Designing a minibinder against the C-terminal region of Flavobacterium TonB

Target sequence: MRTTLLLGLCLTGFALSAQNYTVDKPDAEKTAVKAPEPIADKADRNEKVFRTPEVDAKPQLKNHLSLSVHVSNSFKFPDLKNKKVKIFTSFVVEPDGSMSDVRTFYVSVKDLVPAEQVAIATEEQKAYEAKQTELLKAEAVRVLASFDEKWTPAIEDGKPVRCLYNYPINFNIE

Starting binder sequence: NDEEYRLRIGNFSMEISGKDLEVIQSAKSPEELFEAIVDILADRYNLSEEDAREMLRDILENQ

Predicted complex (target, then binder):
Amino acid sequence: MRTTLLLGLCLTGFALSAQNYTVDKPDAEKTAVKAPEPIADKADRNEKVFRTPEVDAKPQLKNHLSLSVHVSNSFKFPDLKNKKVKIFTSFVVEPDGSMSDVRTFYVSVKDLVPAEQVAIATEEQKAYEAKQTELLKAEAVRVLASFDEKWTPAIEDGKPVRCLYNYPINFNIE
Amino acid sequence: NDEEYRLRIGNFSMEISGKDLEVIQSAKSPEELFEAIVDILADRYNLSEEDAREMLRDILENQ
């Protein structure tokens, strides 16, 4: 209850101003090198990936709990202590009900205890925790990629389509 | 505007459209800017607004 609230500024929690972000064009050199191949790999352009607001019916599992049970049974926790973890993943549900393009696009790791109770971390401890956080990204992909139950695919205009699916994984490590 | 741009916030980055950039550049206050990016994240990653806010707040705190 100390000076931290004095910043009133948990408003600095959205100190999102011109100084907090940048926008640029994609690297043209990298894009020029890569763009032809990725696009050409999917010549038939069944590659369009819809988002759920764009479809008439979103992807569904017969048992809506199957994925969370699979994750809960399969996920191996990293060597972290007193952390709240949120893992933001995405994958594509294919027209045949399989999952593809499984990726982790953001990981949040926060202390479970108030900031005033958090010991100052050494550089070695920071490096170790960063390494453990990177393992979270890979583990989430591994676990989701091993899920083998078929989805009912998204439907758009009467036919099954590729659709992006977001799946957050949340847990605490005490 | 159909050009693709890259939005960077600390160590996080994502591709955005020219339409997204126009919305970002039209924001008149830090609060408007925050919510514009929340909407872009929610749309891009298929998140609820609450989850997108939490994600953005977390990105800003982890800088």
């Amino acid at each position: 209850m100390r000076t931290t609230l004095l910043l009133g500024l948990c408003l600095t929690g959205f100190a999102l101003s011109a100084q907090n972000y940048t926008v640029d064009k994609p690297d043209a050199e990298k894009t020029a090198v890569k763009a032809p191949e990725p696009i050409a790999d999917k010549a038939d352009r069944n590659e369009k990936v819809f988002r759920t607001p764009e479809v008439d019916a979103k992807p569904q599992l017969k048992n809506h709990l199957s994925l969370s049970v699979h994750v809960s049974n399969s996920f191996k926790f990293p060597d972290l202590k007193n952390k709240k973890v949120k893992i933001f993943t995405s994958f594509v549900v294919e027209p045949d009900g399989s999952m593809s393009d499984v990726r982790t696009f953001y990981v949040s790791v926060k202390d479970l205890v108030p900031a005033e109770q958090v010991a100052i971390a050494t550089e070695e401890q920071k490096a170790y925790e960063a390494k453990q956080t990177e393992l979270l990204k890979a583990e989430a992909v591994r676990v989701l990629a091993s899920f083998d139950e078929k989805w009912t695919p998204a439907i758009e205009d009467g036919k099954p389509v590729r659709c992006l699916y977001n799946y957050p994984i949340n847990f605490n490590i005490e | 505007n159909d050009e693709e741009y890259r939005l960077r916030i600390g160590n996080f980055s994502m591709e955005i459209s020219g339409k997204d950039l126009e919305v970002i550049q039209s924001a008149k206050s830090p609060e408007e800017l925050f919510e514009a990016i929340v909407d872009i994240l929610a749309d891009r990653y298929n998140l609820s607004e609450e989850d997108a806010r939490e994600m953005l707040r977390d990105i800003l705190e982890n800088q």

Every structure and outcome here is a computed prediction, and none has been measured at the bench.

1. Problem: The starting design is our first reference, meaning the best design so far. Does predicted binding rise after changing binder Tyr45 to Phe and Asp58 to Gln? Solution: No, it falls sharply. Tyr45 rests against target Phe105, while Asp58 hydrogen-bonds to target Tyr106 and Ser108 and forms a salt bridge with Lys110. The variant cannot be placed reliably on the target. Losing the charge may matter, but so may losing the tyrosine hydroxyl.

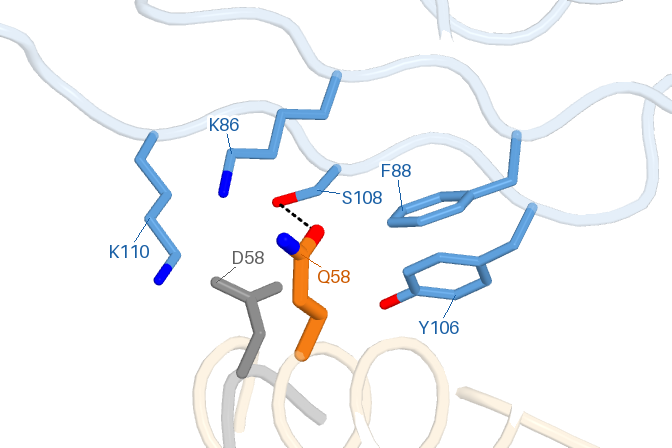
Binder Asp58 to Gln, with the old side chain gray, the new one orange, and target residues including Tyr106, Ser108 and Lys110 blue. Throughout, dashed lines are the polar contacts of just the one model drawn; the text follows the consensus of the predictions, so the two can differ.

2. Problem: Would changing binder Asn46 to His and Leu56 to Gly be expected to mature affinity? Solution: No, predicted affinity stays about flat, so neither is kept. His46 trades a hydrogen bond to target Thr52 for packing against Arg51 and Pro53. Gly56 gives up only a glancing contact with target Leu16, which also loses binder Leu33 and Leu60 as partners but gains Pro30.

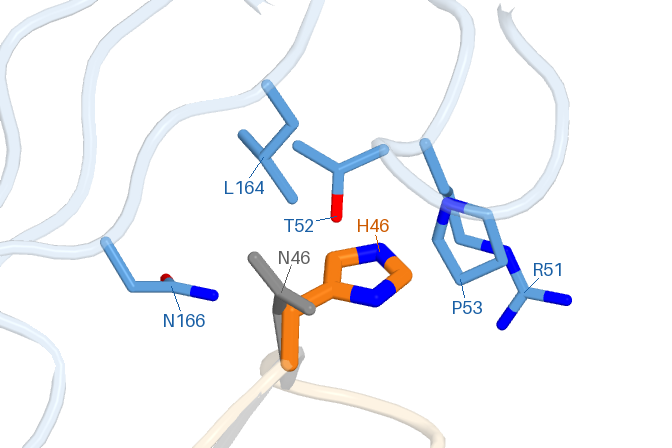
Binder Asn46 to His, beside target Arg51, Thr52 and Pro53.

3. Problem: How does changing binder Glu61 to Phe affect the predicted thermodynamic favourability of binding? Solution: It goes down. Glu61, on the third helix, forms a salt bridge with target Lys110, which an uncharged ring cannot do. That loss is a plausible cause, although the variant's placement is too uncertain to show new contacts.

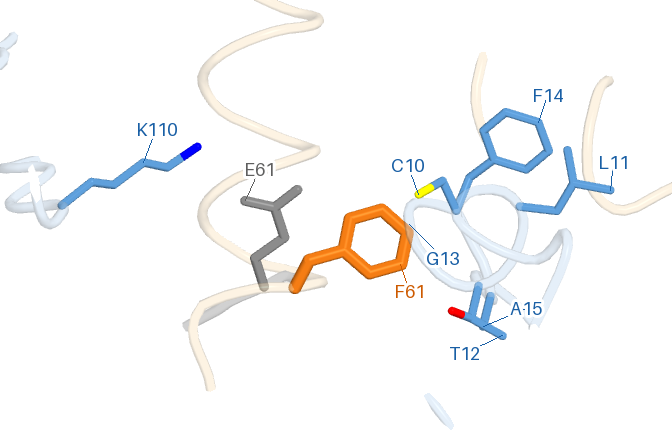
Binder Glu61 to Phe, overlaid on the reference pose near target Phe14 and Lys110.

4. Problem: The variant with binder Asn46 to Leu and the reference are predicted to bind about equally. True or false? Solution: True, and the reference stays. This loop residue loses its hydrogen bond to target Thr52 and lies against Arg51, Pro53 and Leu164, while binder Leu47 settles onto target Phe88. In this setting, added packing seems to offset the lost bond.

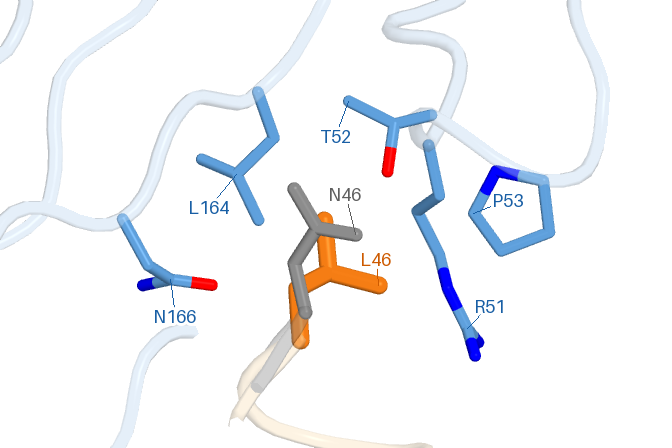
Binder Asn46 to Leu, beside target Arg51, Pro53 and Leu164.

5. Problem: I need predicted binding at least as good as the reference's. Does changing binder Glu15 to Ile and Asn46 to Asp clear that bar? Solution: Yes, it roughly matches the reference, without replacing it. Ile15, on the second strand, reaches target Pro26, where glutamate has no lasting contact. Asp46 keeps the hydrogen bond to target Thr52 and adds packing against Arg51. Extra contacts alone evidently do not ensure a gain.

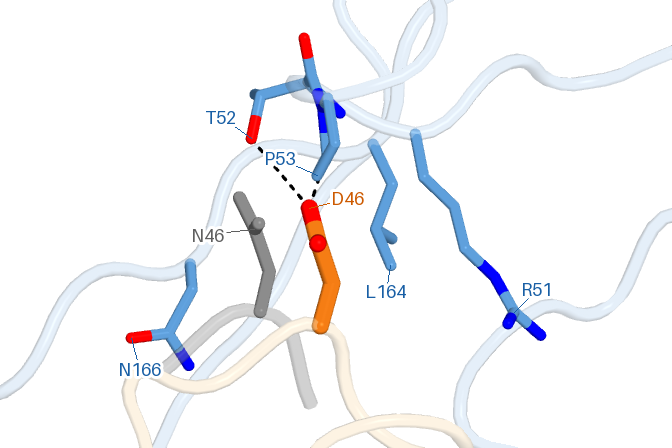
Binder Asn46 to Asp, beside target Arg51 and Thr52.

6. Problem: Could you tell me whether changing binder Tyr5 to Glu and Leu47 to Met is predicted to improve on the reference? Solution: Yes, greatly, and this variant becomes the reference. Glu5 keeps tyrosine's contact with target Val23 but loses Lys25. Where Leu47 only grazes target Phe88 and Asn166, the longer, flexible Met47 packs against both and against Phe105. Binder Asn46 gains a hydrogen bond to the backbone of target Leu164, and binder Asp51 a salt bridge with target Lys86. The loop appears better seated, though this variant alone cannot divide the credit.

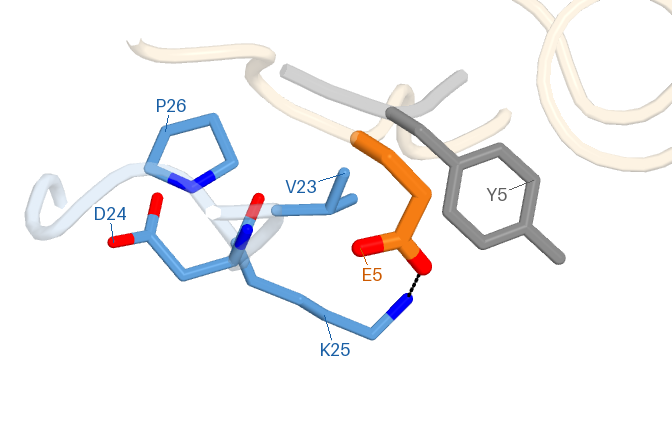
Binder Tyr5 to Glu, beside target Val23 and Lys25.

7. Problem: Determine whether predicted binding rises after changing binder Asn46 to Leu in the new reference. Solution: No, it falls steeply. Asn46 now hydrogen-bonds to target Thr52 and to the backbone of Thr52 and Leu164. Leucine still touches target Arg51 and Leu164 but loses these bonds, and binder Asp51 loses its salt bridge with target Lys86. A substitution that is neutral in variant 4 may cost more here because asparagine is doing more.

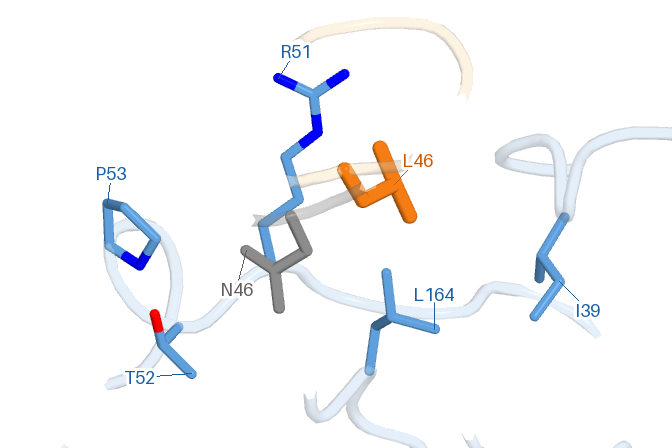
Binder Asn46 to Leu, beside target Arg51, Thr52 and Leu164.

8. Problem: Would changing binder Arg6 to Gln and Leu33 to Arg be expected to mature affinity? Solution: No, predicted affinity erodes severely. The backbone of Arg6 pairs with that of target Asp24, whereas Gln6 merely brushes target Thr22. Leu33 lies against target Leu16, Ser17 and Tyr21, but Arg33 retains only Tyr21, and the binder shifts. Broken strand pairing or a charge in a largely nonpolar patch could each be responsible.

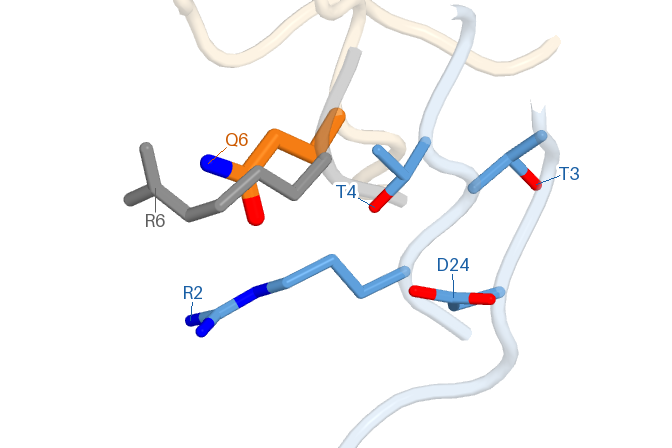
Binder Arg6 to Gln, with target Arg2, Thr3, Thr4 and Asp24.

9. Problem: How does the predicted favourability of binding respond to changing binder Glu5 to Trp and Arg6 to Asn? Solution: It goes down. Trp5 extends its position's contact from target Val23 to Asp24 and Lys25, and Asn6 preserves the backbone pairing with target Asp24. Binder Arg8 stops packing against that aspartate, but the contacts do not clearly explain the decline.

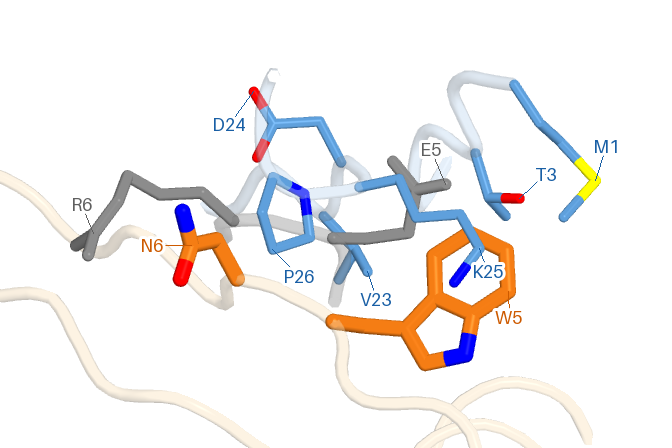
Binder Glu5 to Trp and Arg6 to Asn, beside target Val23, Asp24 and Lys25.

10. Problem: Changing binder Asn1 to Phe and Arg8 to Tyr leaves predicted binding about equal. True or false? Solution: False, the variant is predicted to bind far worse. Position 1 makes no stable contact either way. Tyr8 keeps the backbone bond to target Thr22 but forfeits arginine's salt bridge with Asp24. The binder moves, and its Leu33 and Ile37 leave target Leu16. The lost charge is a likely contributor, though it is not tested alone.

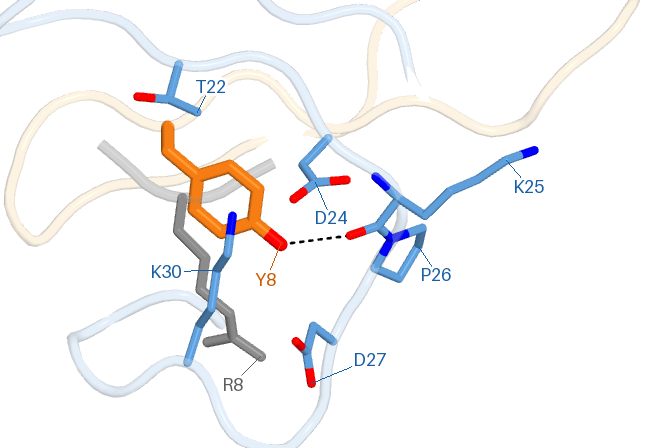
Binder Arg8 to Tyr, beside target Thr22 and Asp24.

11. Problem: I need a design predicted to be no weaker than the reference. Does binder Leu56 to Met qualify? Solution: Yes, it about matches the reference, which stays. Leu56 packs against target Leu16 and methionine only skims it, suggesting that this particular contact contributes little.

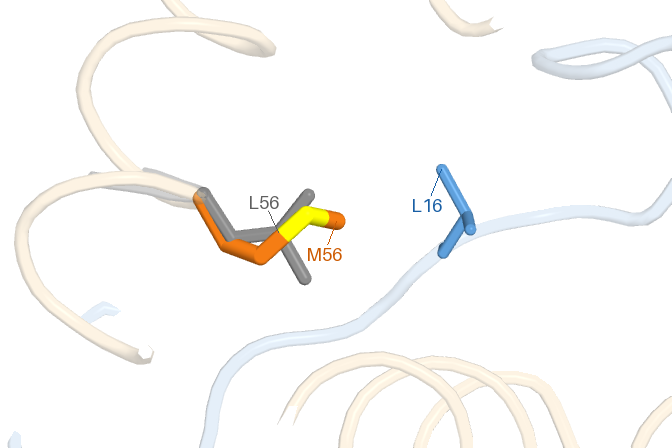
Binder Leu56 to Met, beside target Leu16.

12. Problem: Would you say that binder Phe34 to Met is a predicted improvement? Solution: No, it is a large step backward. Phe34, on the second helix, covers target Phe14, Ala15 and Leu16. Methionine hardly reaches Phe14 and Leu16, and neighbouring binder Leu33 loses target Ser17. The broad, rigid ring probably supplies a surface that a slender hydrophobic chain cannot.

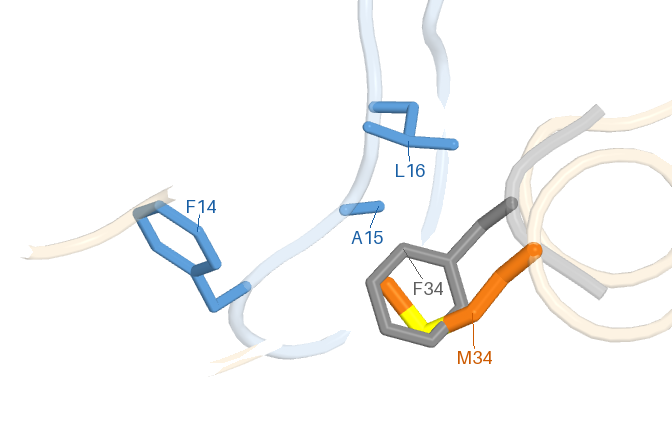
Binder Phe34 to Met, beside target Phe14, Ala15 and Leu16.

13. Problem: Determine whether predicted binding rises after changing binder Leu7 to Trp and Tyr45 to Ser. Solution: No, it drops greatly. Trp7 keeps target Tyr21 and adds Leu16. Ser45 retains a backbone hydrogen bond to target Asn166 but touches Pro36 in place of Phe105. Binder Phe34 also loses target Phe14, and binder Asp51 its salt bridge. Crowding by tryptophan and removal of the tyrosine ring are both possible causes.

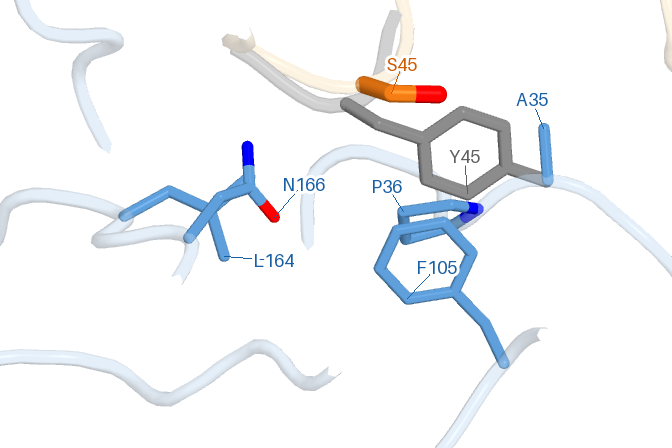
Binder Tyr45 to Ser, beside target Pro36, Phe105 and Asn166.

14. Problem: Would binder Leu33 to Phe be expected to mature affinity? Solution: No, it greatly erodes predicted affinity. Like arginine in variant 8, phenylalanine keeps target Tyr21 but loses Leu16 and Ser17. Binder Ile37 and Phe34 also part from target Leu16 and Phe14, respectively. Since phenylalanine is hydrophobic too, leucine's size and shape seem to matter.

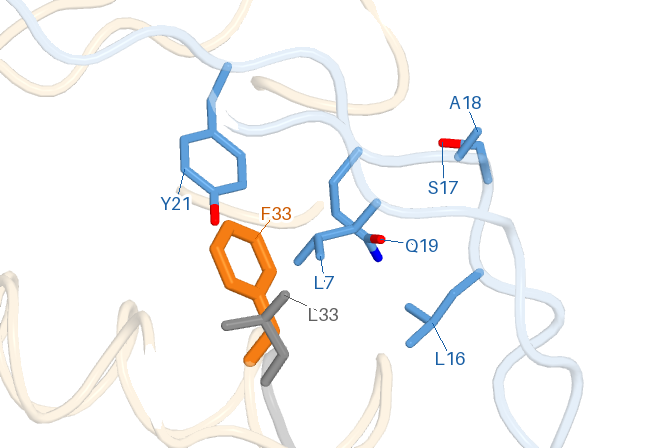
Binder Leu33 to Phe, beside target Leu16, Ser17 and Tyr21.

15. Problem: How is the predicted favourability of binding affected by binder Glu5 to Tyr? Solution: It is essentially unaffected, so Glu5 stays. Tyrosine keeps target Val23 and regains Lys25. Because this reverses one substitution of variant 6 at no clear cost, Met47 is the likely source of that gain.

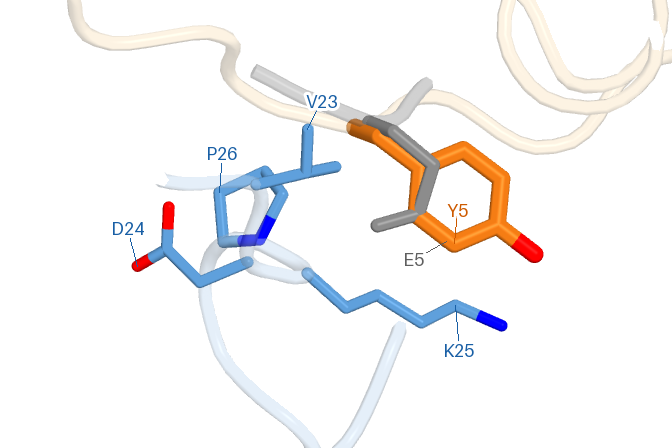
Binder Glu5 to Tyr, beside target Val23 and Lys25.

16. Problem: The variant with binder Pro30 to Val is predicted to bind about as well as the reference. True or false? Solution: False, its predicted binding is worse. Pro30 sits against target Ala15 and makes a backbone hydrogen bond with Leu16. Valine touches target Gly13 instead, and the binder is displaced. Proline's rigidity may position the start of the second helix for that bond.

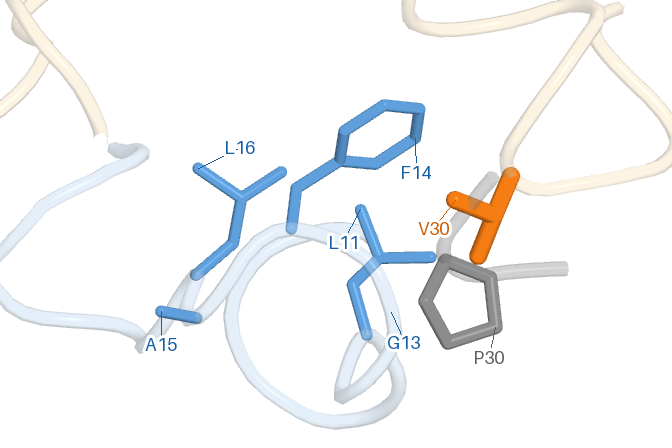
Binder Pro30 to Val, beside target Gly13, Ala15 and Leu16.

17. Problem: I need to at least equal the reference's predicted binding. Does changing binder Phe12 to Met and Ile59 to Phe manage that? Solution: No, it falls far short. Phe12 lightly contacts target Phe105 and Tyr106, while Ile59 packs against that tyrosine and hydrogen-bonds to it through its own backbone. No dependable bound arrangement emerges for the variant, so a poorer fit around target Tyr106 is only a guess.

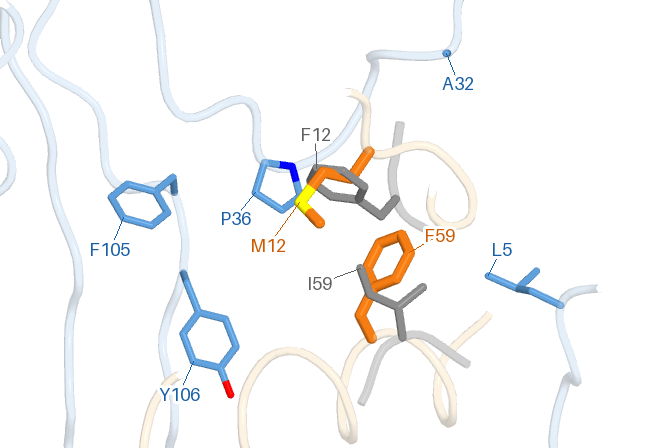
Binder Phe12 to Met and Ile59 to Phe, with target Phe105 and Tyr106.

18. Problem: Could you tell me whether binder Ala42 to Ile is predicted to improve on the reference? Solution: Yes, and it becomes the reference. Neither residue holds a contact with the target. Elsewhere, binder Glu54 gains packing against target Lys86, while contacts with target Phe14, Asn166 and Asn20 are trimmed. These changes do not explain the gain, which might arise within the binder's own fold.

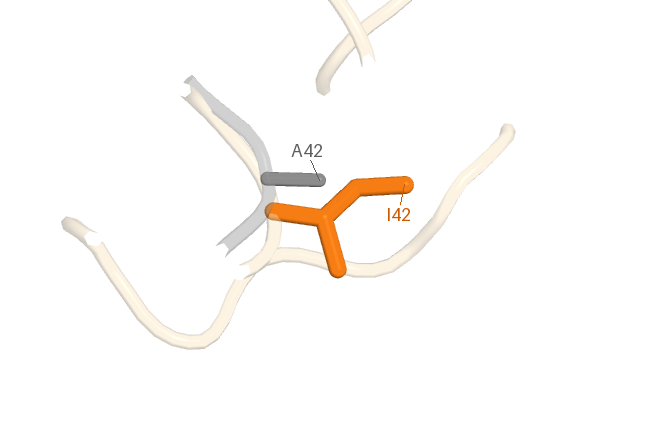
Binder Ala42 to Ile, with no target residue near enough to draw.

19. Problem: Determine whether predicted binding rises after changing binder Asn46 to Leu and Asp51 to Phe. Solution: Yes, it rises, and both are kept. Phe51 gives up the salt bridge with target Lys86 to pack against Phe88, Thr89, Phe105, Asn166 and Pro168. Leu46 loses asparagine's hydrogen bonds, keeps target Arg51 and Leu164, and adds Ile39 and Val49. The binder shifts, with its Met47 leaving target Phe88 and its Arg6 gaining a salt bridge to target Asp24. Since Leu46 alone is neutral or very harmful in earlier variants, Phe51 may create a pose that suits it, but Phe51 is never tested alone.

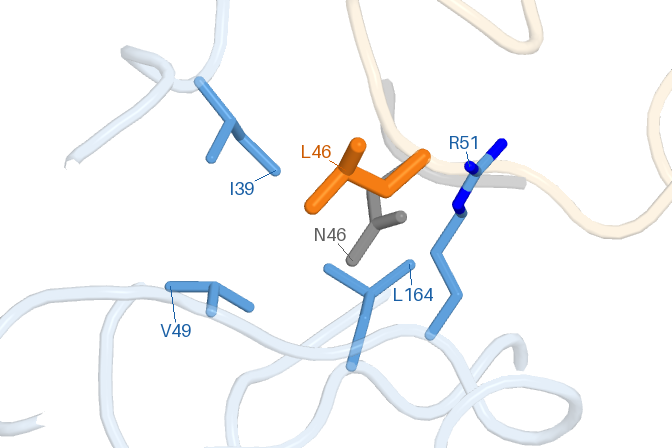
Binder Asn46 to Leu, with the earlier binder overlaid on the new pose near target Ile39, Val49, Arg51 and Leu164.

Variant 19 is the best design overall, carrying Tyr5 to Glu, Ala42 to Ile, Asn46 to Leu, Leu47 to Met and Asp51 to Phe. Its interface is modelled with confidence, and it is predicted to bind far better than the start.

Final binder sequence: NDEEERLRIGNFSMEISGKDLEVIQSAKSPEELFEAIVDILIDRYLMSEEFAREMLRDILENQ

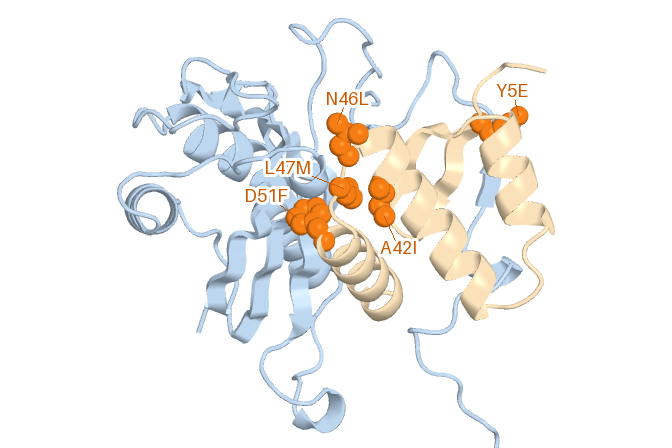
The final complex, with the target pale blue, the binder pale orange and side chains that differ from the start as orange spheres.

The predictions favor hydrophobic coverage around target Phe88 and Phe105, supplied by flexible Met47 and aromatic Phe51 and Tyr45 on the binder. Binder position 46 depends on its neighbours: hydrogen-bonding asparagine is preferred with Met47 and Asp51, while leucine fits alongside Phe51. Isoleucine is favored over alanine at binder position 42 despite making no direct contact.

Around target Leu16 and Tyr21, the predictions favor binder Leu33 over a bulkier ring. They also argue for retaining binder Pro30 and Phe34, although neither holds a steady contact in the final pose. Binder positions 5 and 56 appear more tolerant.

Among polar contacts, the predictions favor pairing the backbone of binder Arg6 and Arg8 with target Asp24 and Thr22, and facing target Lys86 and Lys110 with the acidic third helix. Avoid losing the charge of binder Glu61. Replacing binder Arg6, Arg8, Tyr45, Asp58 or Ile59 also looks risky, though that evidence comes only from paired substitutions.